The target is a carboxymuconolactone decarboxylase family protein from Mycobacteroides chelonae, and the sequence shown may be only one domain of it. The binder is a 79-residue minibinder.

Target: MGRHNIFAVLANHPDLLQQWMQFTGHILVGSSLPARERELVILRTGWLCRSEYEFGQHRVLGRHAGLTEHDIVWITEAEVGSGWSERDRILLLVTDQLVTEHQLSDTLWKALSTGWSLHQVMDIVFTVGQYVLVSTALNTFQVPLDEGLEGFSA
Starting binder: SKKKVIILLIKIYTIMEYLLIMEEEAEEQKEEFREKYGNGKNFSNMSEEELDEELEKIDEFAEENGIDVDDDEIEEMLD

Co-folded model of the target and the binder:
Amino acid sequence: MGRHNIFAVLANHPDLLQQWMQFTGHILVGSSLPARERELVILRTGWLCRSEYEFGQHRVLGRHAGLTEHDIVWITEAEVGSGWSERDRILLLVTDQLVTEHQLSDTLWKALSTGWSLHQVMDIVFTVGQYVLVSTALNTFQVPLDEGLEGFSA
Amino acid sequence: SKKKVIILLIKIYTIMEYLLIMEEEAEEQKEEFREKYGNGKNFSNMSEEELDEELEKIDEFAEENGIDVDDDEIEEMLD
């Protein structure tokens, strides 16, 4: 768990890396989201953005946060199926809409706001945004998978 | 130097990842880590002496919390 190829790239811009780490620290450690739901949103975002690096890293973190192998396979389904709990289904649909439409419909806004506090709603939106940003950087800079990790395939 | 700044940042991220893997068991350690490193320190403007102090602090944090940060792995990454 010590080698991170993203650091080999970001080390070329230390000031950027430092600022990015401040925000990343909030999203990963300081978030109002429970760890499982945080990782659910991150994994779906990485899948939609086609970042094998992001997905591979967060497959490991997601398993430690309480996602099962079955959950991780389902995250890669094109349709958000009925097997998910209603809360999980809302998170996945919200993630999809944020990534594709860059906003929420009134229906999804109401569903999200009913089930989650204001701080949690804001953390969901910013977590999706953070991992679109991260996926974009990883893909653009062609950052290879870290040693020992698998991308979309287990 | 730039190298010391980069090493420090890599160590901070490595510890953060360790804490995330220990998620539910690491709440006190996460809060302590956020207190020490979540305040927007600008390592690029630090003197060599200040950087040496920060490196000692992060190494001490890792040791106290049983987190293995591999200096040789970091050096290989920067090659």

Nobody has measured binding here; the structures and the effects described are both computed, the output of a structure prediction model.

The first trial carried three substitutions into the starting design: V5L and L9V in helix 1, and E76D in helix 4. V5 had no steady contact with the target, L9 packed against target L17, Q18 and M21, and E76 only grazed target R3. Engineered into the template, the trio was predicted to preserve binding to the target, so the starting design remained the template. L5 reached target P14 and Q18, while V9 kept all three of the contacts L9 had made. D76 lost touch with R3, possibly because aspartate is one carbon shorter than glutamate.

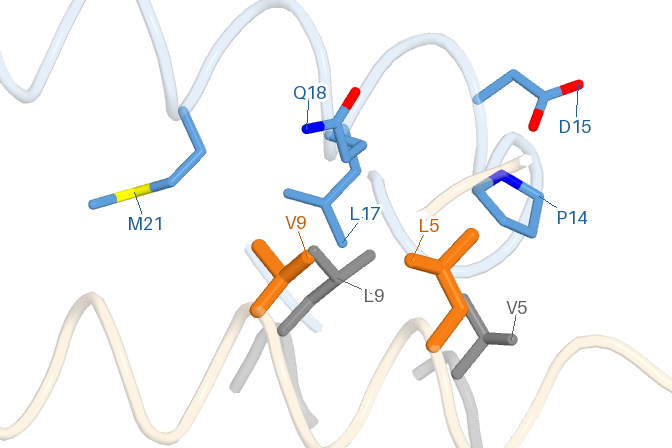
Close-up of L9V and V5L, with the old side chains in gray, the new ones in orange and target residues P14, D15, L17, Q18 and M21 in blue. These views use one predicted model apiece and draw its polar contacts as dashes; the discussion ignores those that don't recur across predictions.

The second trial combined L20I in helix 1, K41F in a loop and D79N at the chain's end. L20 lay against target L28, V29 and L61. K41 offered only a backbone hydrogen bond to target Q18, and D79 touched nothing steadily. For the binder carrying all three, the predicted association with the target was on par with the template, which stayed in place. I20 kept only L28, whereas F41 packed on target Q22 and made its backbone bond there instead. Those changes may have offset each other, as N42 also gained a hydrogen bond to Q18 while F43 lost its packing on that residue.

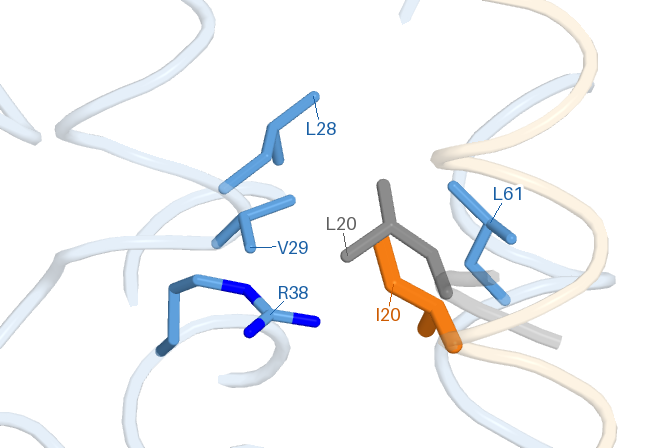
Close-up of L20I beside target residues L28, V29, R38 and L61.

The third trial paired I6V in helix 1 with K41F, again starting from the original design. I6 packed on target A11 and P14, and K41 had its backbone bond to Q18. In this double variant, the bond with the target was predicted to be stronger than in the template, and both substitutions were carried forward. V6 held A11 and P14 and added L17. F41 packed on target M21 and Q22, with backbone hydrogen bonds to Q18 and Q22. An aromatic ring can cover nonpolar surface that a charged lysine covers less readily, which may have helped, but the pair was not separated.

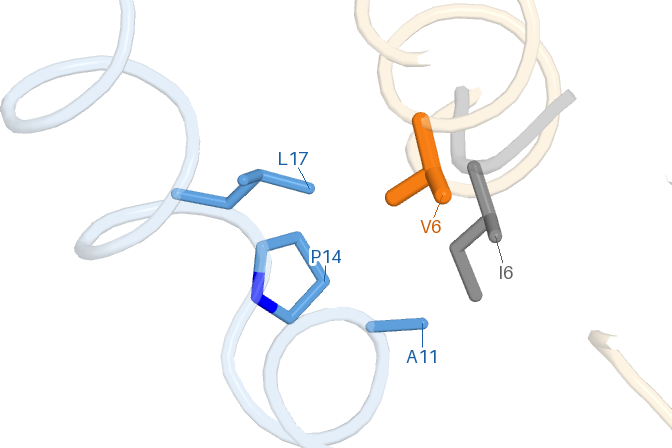
Close-up of I6V beside target residues A11, P14 and L17.

The fourth trial added E17I in helix 1, E23G in the loop after it and S44L in a later loop. E17 packed on target M1 and H4 and hydrogen-bonded to H4. E23 came only marginally near target H64, and S44 had similarly slight contact with Q18. With the three substitutions tried together, binding to the target rose, per model, and all three joined the template. I17 gave up M1 and H4 for target L61, and G23 had no steady contact. L44 packed on target P14, D15 and Q18 and formed a backbone hydrogen bond to Q18. Leucine's added nonpolar surface is a plausible contributor, though the trial cannot divide credit among the three.

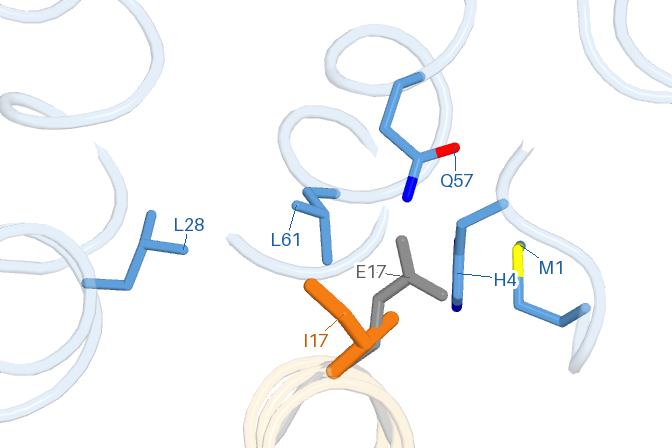
Close-up of E17I beside target residues M1, H4, L28, Q57 and L61.

The fifth trial was a single substitution, L20V, at a helix 1 position where leucine packed on target L28 and V29. With L20V introduced, the predicted affinity of the binder for the target held steady, and the template was unchanged. V20 kept L28 but lost V29, as expected of a smaller side chain. Nearby, M16 picked up target T24, which may have made up for the loss.

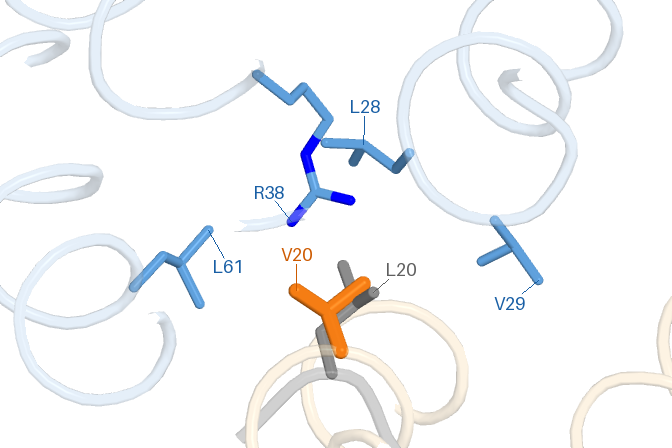
Close-up of L20V beside target residues L28, V29, R38 and L61.

The sixth trial returned to position 6 with V6Y alone. The valine was packed against target A11, P14 and L17. Engineered into the template, V6Y was predicted to loosen binding to the target by a wide margin, and it was dropped. Y6 still packed on A11 and P14, and its side chain hydrogen-bonded to the backbone of A11, but L17 was lost. Tyrosine is much larger than valine and carries a polar hydroxyl, so it was probably a poor fit for this small, nonpolar site.

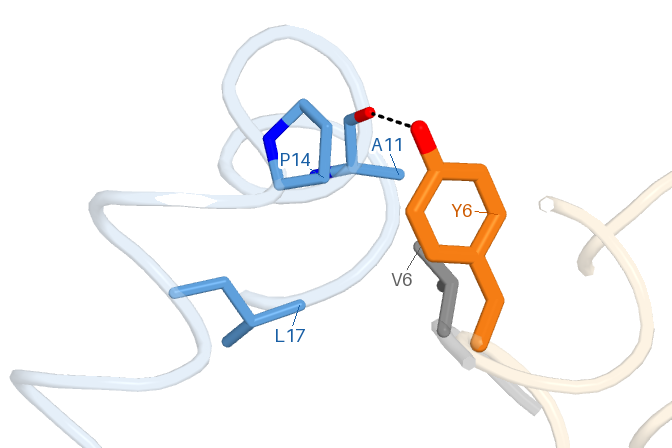
Close-up of V6Y beside target residues A11, P14 and L17.

The seventh trial tested I17Q alone, replacing the isoleucine that packed on target L61. For the binder carrying I17Q, the predicted association with the target was on par with the template, and isoleucine was retained. Q17 had only marginal contact with target H4, L28 and L61. The position therefore seems tolerant of a polar, uncharged side chain, perhaps because I17 contributed little to begin with.

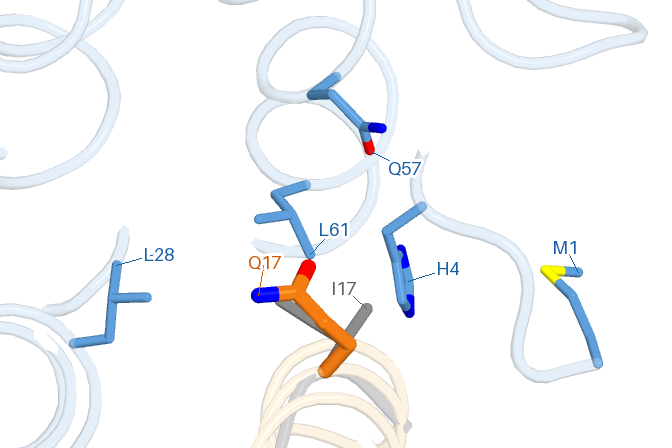
Close-up of I17Q beside target residues M1, H4, L28, Q57 and L61.

The eighth trial grouped V6A and Y13R in helix 1 with R34N in helix 2. V6 packed on target A11, P14 and L17, and Y13 on target H4, F7 and M21. R34 packed on target V29 and hydrogen-bonded to its backbone. In this triple variant, the bond with the target was predicted to be far weaker than in the template, which was kept. A6 was left with a marginal touch on A11, R13 lost H4, and N34 lost the hydrogen bond to V29. All three new side chains reached less of the target, which may explain the drop, but their separate shares are unknown.

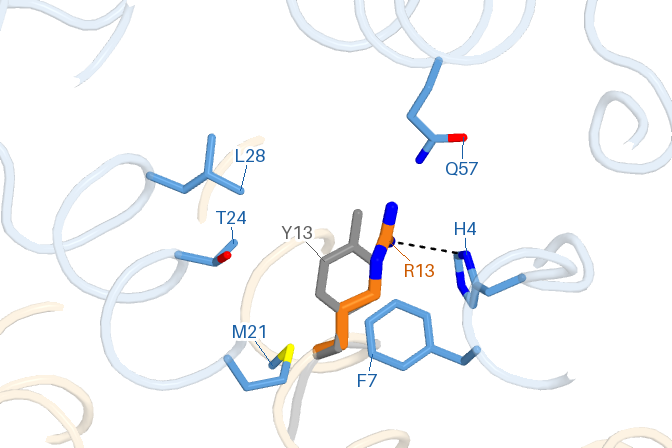
Close-up of Y13R beside target residues H4, F7, M21, T24, L28 and Q57.

The ninth trial placed M16R and L20Y together in helix 1. Both original residues packed on target L28 and V29. With the pair tried, binding to the target dropped, per model, and neither substitution was kept. R16 exchanged its packing for a side-chain hydrogen bond to the backbone of target M21. Y20 packed on L28, R38, E39 and L61 and hydrogen-bonded to R38 and E39. The new polar contacts apparently did not repay the loss of methionine's nonpolar packing, although the two changes were never tested apart.

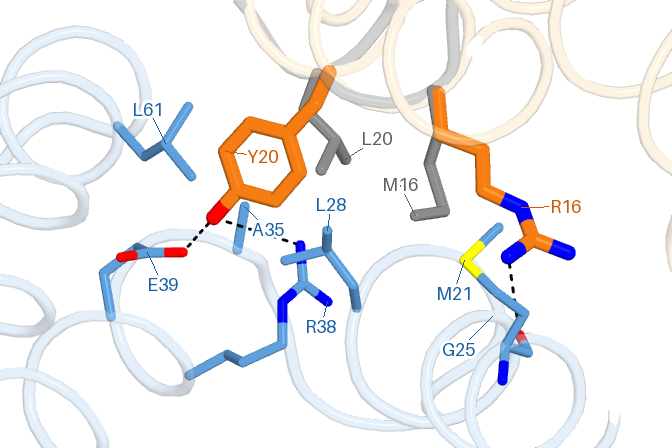
Close-up of L20Y and M16R beside target residues M21, G25, L28, A35, R38, E39 and L61.

The tenth trial joined R34M in helix 2 to F41I in the loop. R34 packed on target V29 and hydrogen-bonded to its backbone, while F41 covered target Q18, M21 and Q22 and made a backbone bond to Q22. With both introduced, the predicted affinity of the binder for the target held steady, and the template stood. M34 packed on target G25, V29 and G30. I41 kept no steady packing, only a backbone hydrogen bond to Q18. Methionine's nonpolar contacts may have balanced what was lost at position 41.

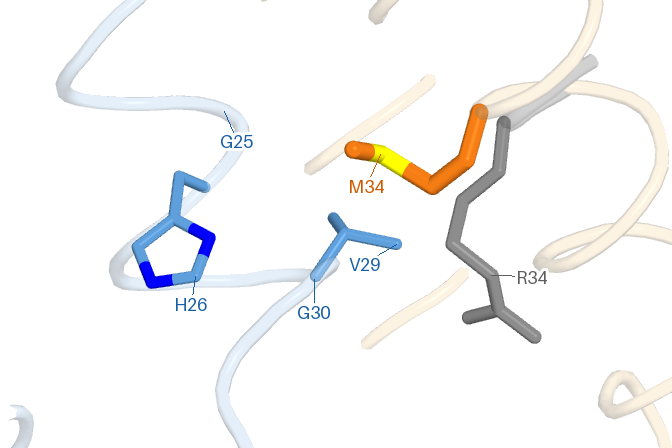
Close-up of R34M beside target residues G25, H26, V29 and G30.

The eleventh trial combined V6M and M16L in helix 1 with R34L in helix 2. V6 packed on target A11, P14 and L17, M16 on L28 and V29, and R34 both packed on V29 and hydrogen-bonded to its backbone. Engineered into the template, the trio was predicted to loosen binding to the target severely, and it was set aside. M6 kept all three valine contacts, L16 kept only V29, and L34 kept its packing but not its hydrogen bond. These modest losses do not fully explain so large a drop.

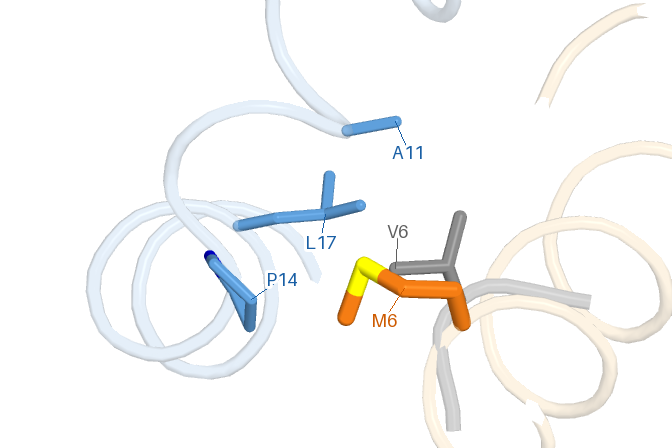
Close-up of V6M beside target residues A11, P14 and L17.

The twelfth trial brought together Y13L in helix 1, F43D in the loop and E73W in helix 4. Y13 packed on target H4, F7 and M21, F43 made a backbone hydrogen bond to Q18, and E73 lay marginally close to target G2 and R3. For the binder carrying all three, the association with the target was predicted to be strongly disfavored relative to the template, which continued unchanged. L13 exchanged H4 for target W20, and D43 lost its bond to Q18. W73 packed on target R3, H4 and A8, so added aromatic contact evidently did not rescue the group. No single substitution can be blamed.

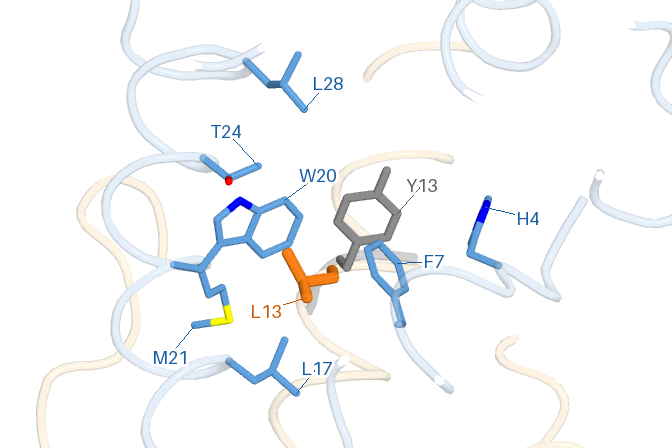
Close-up of Y13L beside target residues H4, F7, L17, W20, M21, T24 and L28.

The thirteenth trial paired I10K in helix 1 with G40L in the loop. I10 packed on target F7, and G40 had only slight contact with Q22. In this double variant, the bond with the target was predicted to be weaker than in the template, and the pair was rejected. K10 packed on target H4 and F7, and its side chain hydrogen-bonded to the backbone of R3. L40 packed on Q22, but N42 lost its hydrogen bond to Q18 and M77 its packing on F7. Placing lysine's positive charge near positively charged R3 may have been unfavorable.

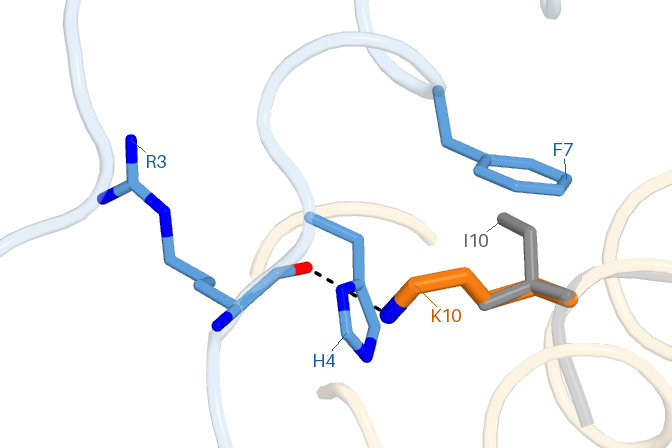
Close-up of I10K beside target residues R3, H4 and F7.

The fourteenth trial put F41M in the loop together with M77K in helix 4. F41 packed on target Q18, M21 and Q22 and made a backbone bond to Q22, while M77 packed on target F7. With the two tried together, binding to the target dropped, per model, and the template was kept. M41 formed backbone hydrogen bonds to Q18 and Q22 but lost the phenylalanine's packing, and K77 made only marginal contact with target A8. Losing nonpolar contact at both positions is a reasonable explanation, without showing which loss mattered more.

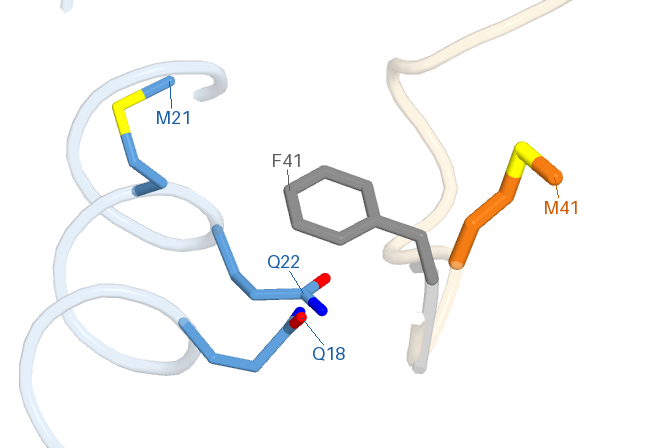
Close-up of F41M beside target residues Q18, M21 and Q22.

The fifteenth trial was F43M alone, at a loop residue whose backbone hydrogen-bonded to target Q18. With F43M introduced, the predicted affinity of the binder for the target fell, and phenylalanine was retained. M43 was left merely close to Q18, and the neighboring F41 lost its packing on target Q18, M21 and Q22. The harm may therefore have come largely through F41, with the aromatic ring at 43 helping to hold the loop in place.

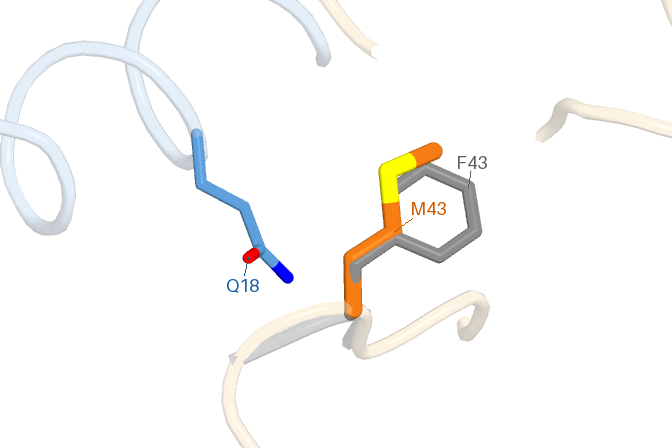
Close-up of F43M beside target residue Q18.

The sixteenth trial was I12L alone, in helix 1, where isoleucine packed on target M21. Engineered into the template, I12L was predicted to tighten binding to the target, and it was carried forward. L12 itself had no steady contact with the target. Elsewhere, L20 regained target L61, the backbone of I21 hydrogen-bonded to H64, and the side chain of E73 hydrogen-bonded to the backbone of G2, while M16 lost L28. Leucine and isoleucine are equally nonpolar and the same size, so the contacts at position 12 do not explain the gain.

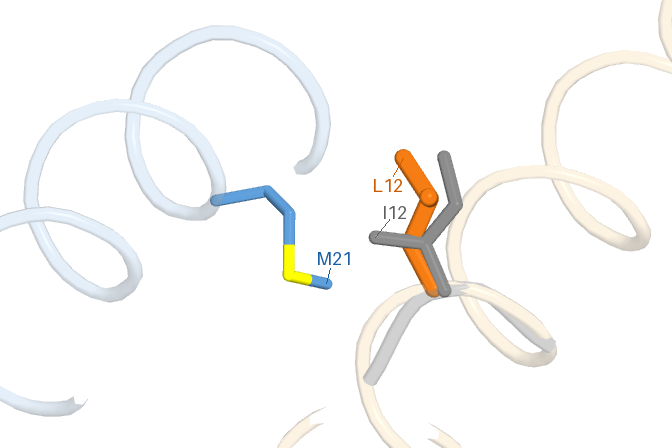
Close-up of I12L beside target residue M21.

The seventeenth trial grouped I10L and T14V in helix 1 with N42W in the loop. I10 packed on target F7, T14 packed on M1 and hydrogen-bonded to H4, and N42 hydrogen-bonded to Q18. For the binder carrying all three, the association with the target was predicted to be heavily disfavored relative to the template, which was left as it was. L10 kept F7 and added H4. V14 packed on H4 but could not hydrogen-bond through its nonpolar side chain, and W42 had no steady contact. The loss of two polar interactions may have contributed, though the substitutions were not separated.

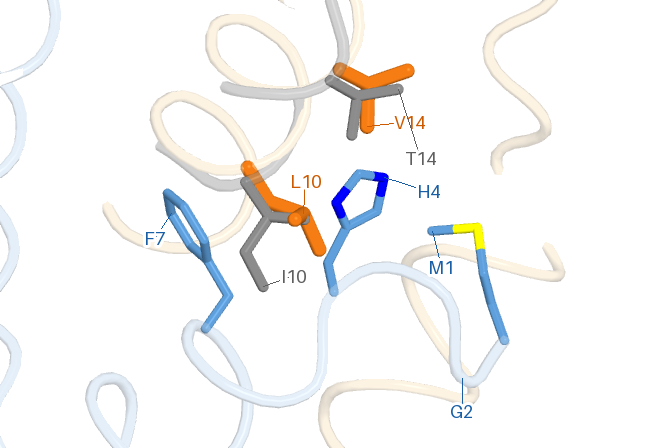
Close-up of I10L and T14V beside target residues M1, G2, H4 and F7.

The eighteenth trial was L8I, at a helix 1 position with no steady target contact. In the L8I variant, the bond with the target was predicted to be as strong as in the template, and leucine stayed. I8 did not touch the target either. The I21 backbone hydrogen bond to H64 disappeared without a predicted penalty, suggesting that this bond is not essential.

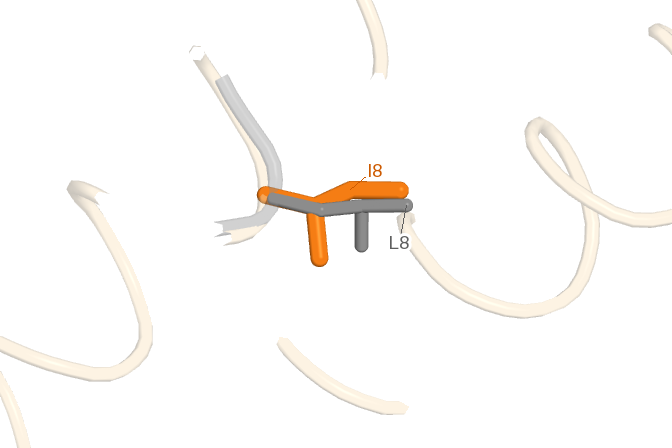
Close-up of L8I, with no target residue close enough to be drawn.

The nineteenth trial was Y18W, also in helix 1, where tyrosine packed on target M1. With Y18W tried, binding to the target held steady, per model, and the template was not replaced. W18 lost its steady contact with M1, and E73 lost its hydrogen bond to the backbone of G2. Neither interaction appears critical alone, perhaps because both lie among several other contacts with this end of the target.

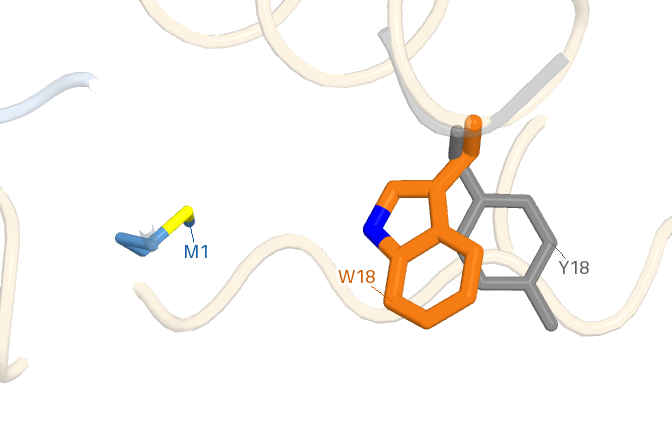
Close-up of Y18W beside target residue M1.

The overall best was thus the template set by I12L, which also carries I6V, E17I, E23G, K41F and S44L. It was predicted to bind far better than the starting design, and the model was confident of its interface.

Best binder: SKKKVVILLIKLYTIMIYLLIMGEEAEEQKEEFREKYGNGFNFLNMSEEELDEELEKIDEFAEENGIDVDDDEIEEMLD

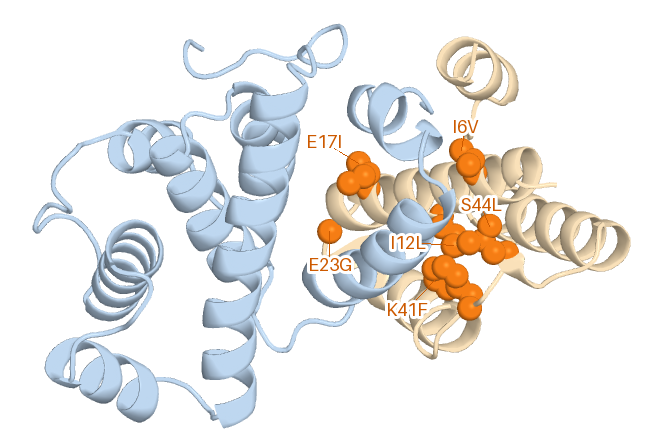
The whole final complex, with the target in pale blue, the binder in pale orange and the side chains that differ from the start as orange spheres.

What this target wants, according to the predictions, is a mostly nonpolar helix 1 supported by a well-placed loop. Position 6, facing target A11, P14 and L17, favors a compact nonpolar residue. Valine was part of a winning pair, while tyrosine alone was far worse; alanine and methionine also appeared in far worse groups, but with other changes. Positions 9 and 20 favor nonpolar side chains and tolerate some change in shape: valine at 9 and isoleucine at 20 were neutral in groups, and valine at 20 was neutral alone. At 12, leucine is favored over isoleucine for reasons the contacts do not reveal.

Keeping I10, Y13 and M16 is the cautious choice, since every substitution there belonged to a losing group, though none was isolated. The same caution covers T14 and N42, whose polar side chains hydrogen-bond to target H4 and Q18. Position 17 is more forgiving, as glutamine matched isoleucine.

In the loop, F43 is worth keeping: methionine alone weakened predicted binding and cost F41 its packing. Phenylalanine at 41 covers target Q18, M21 and Q22, yet isoleucine was neutral alongside R34M, so an aromatic ring there looks useful rather than mandatory. Leucine at 44 adds nonpolar contact with P14 and Q18, but its benefit was seen only in a group. At 34, either arginine, which hydrogen-bonds to the backbone of V29, or methionine, which packs around it, remains reasonable.

The main things to avoid are bulk at position 6 and the loss of F43. More tentatively, the predictions also advise against positive charge at 10, 13, 16 or 77, where each such change fell in a losing group. A new hydrogen bond is no guarantee of improvement: Y6, R16, Y20 and K10 all gained one in variants predicted to bind less well.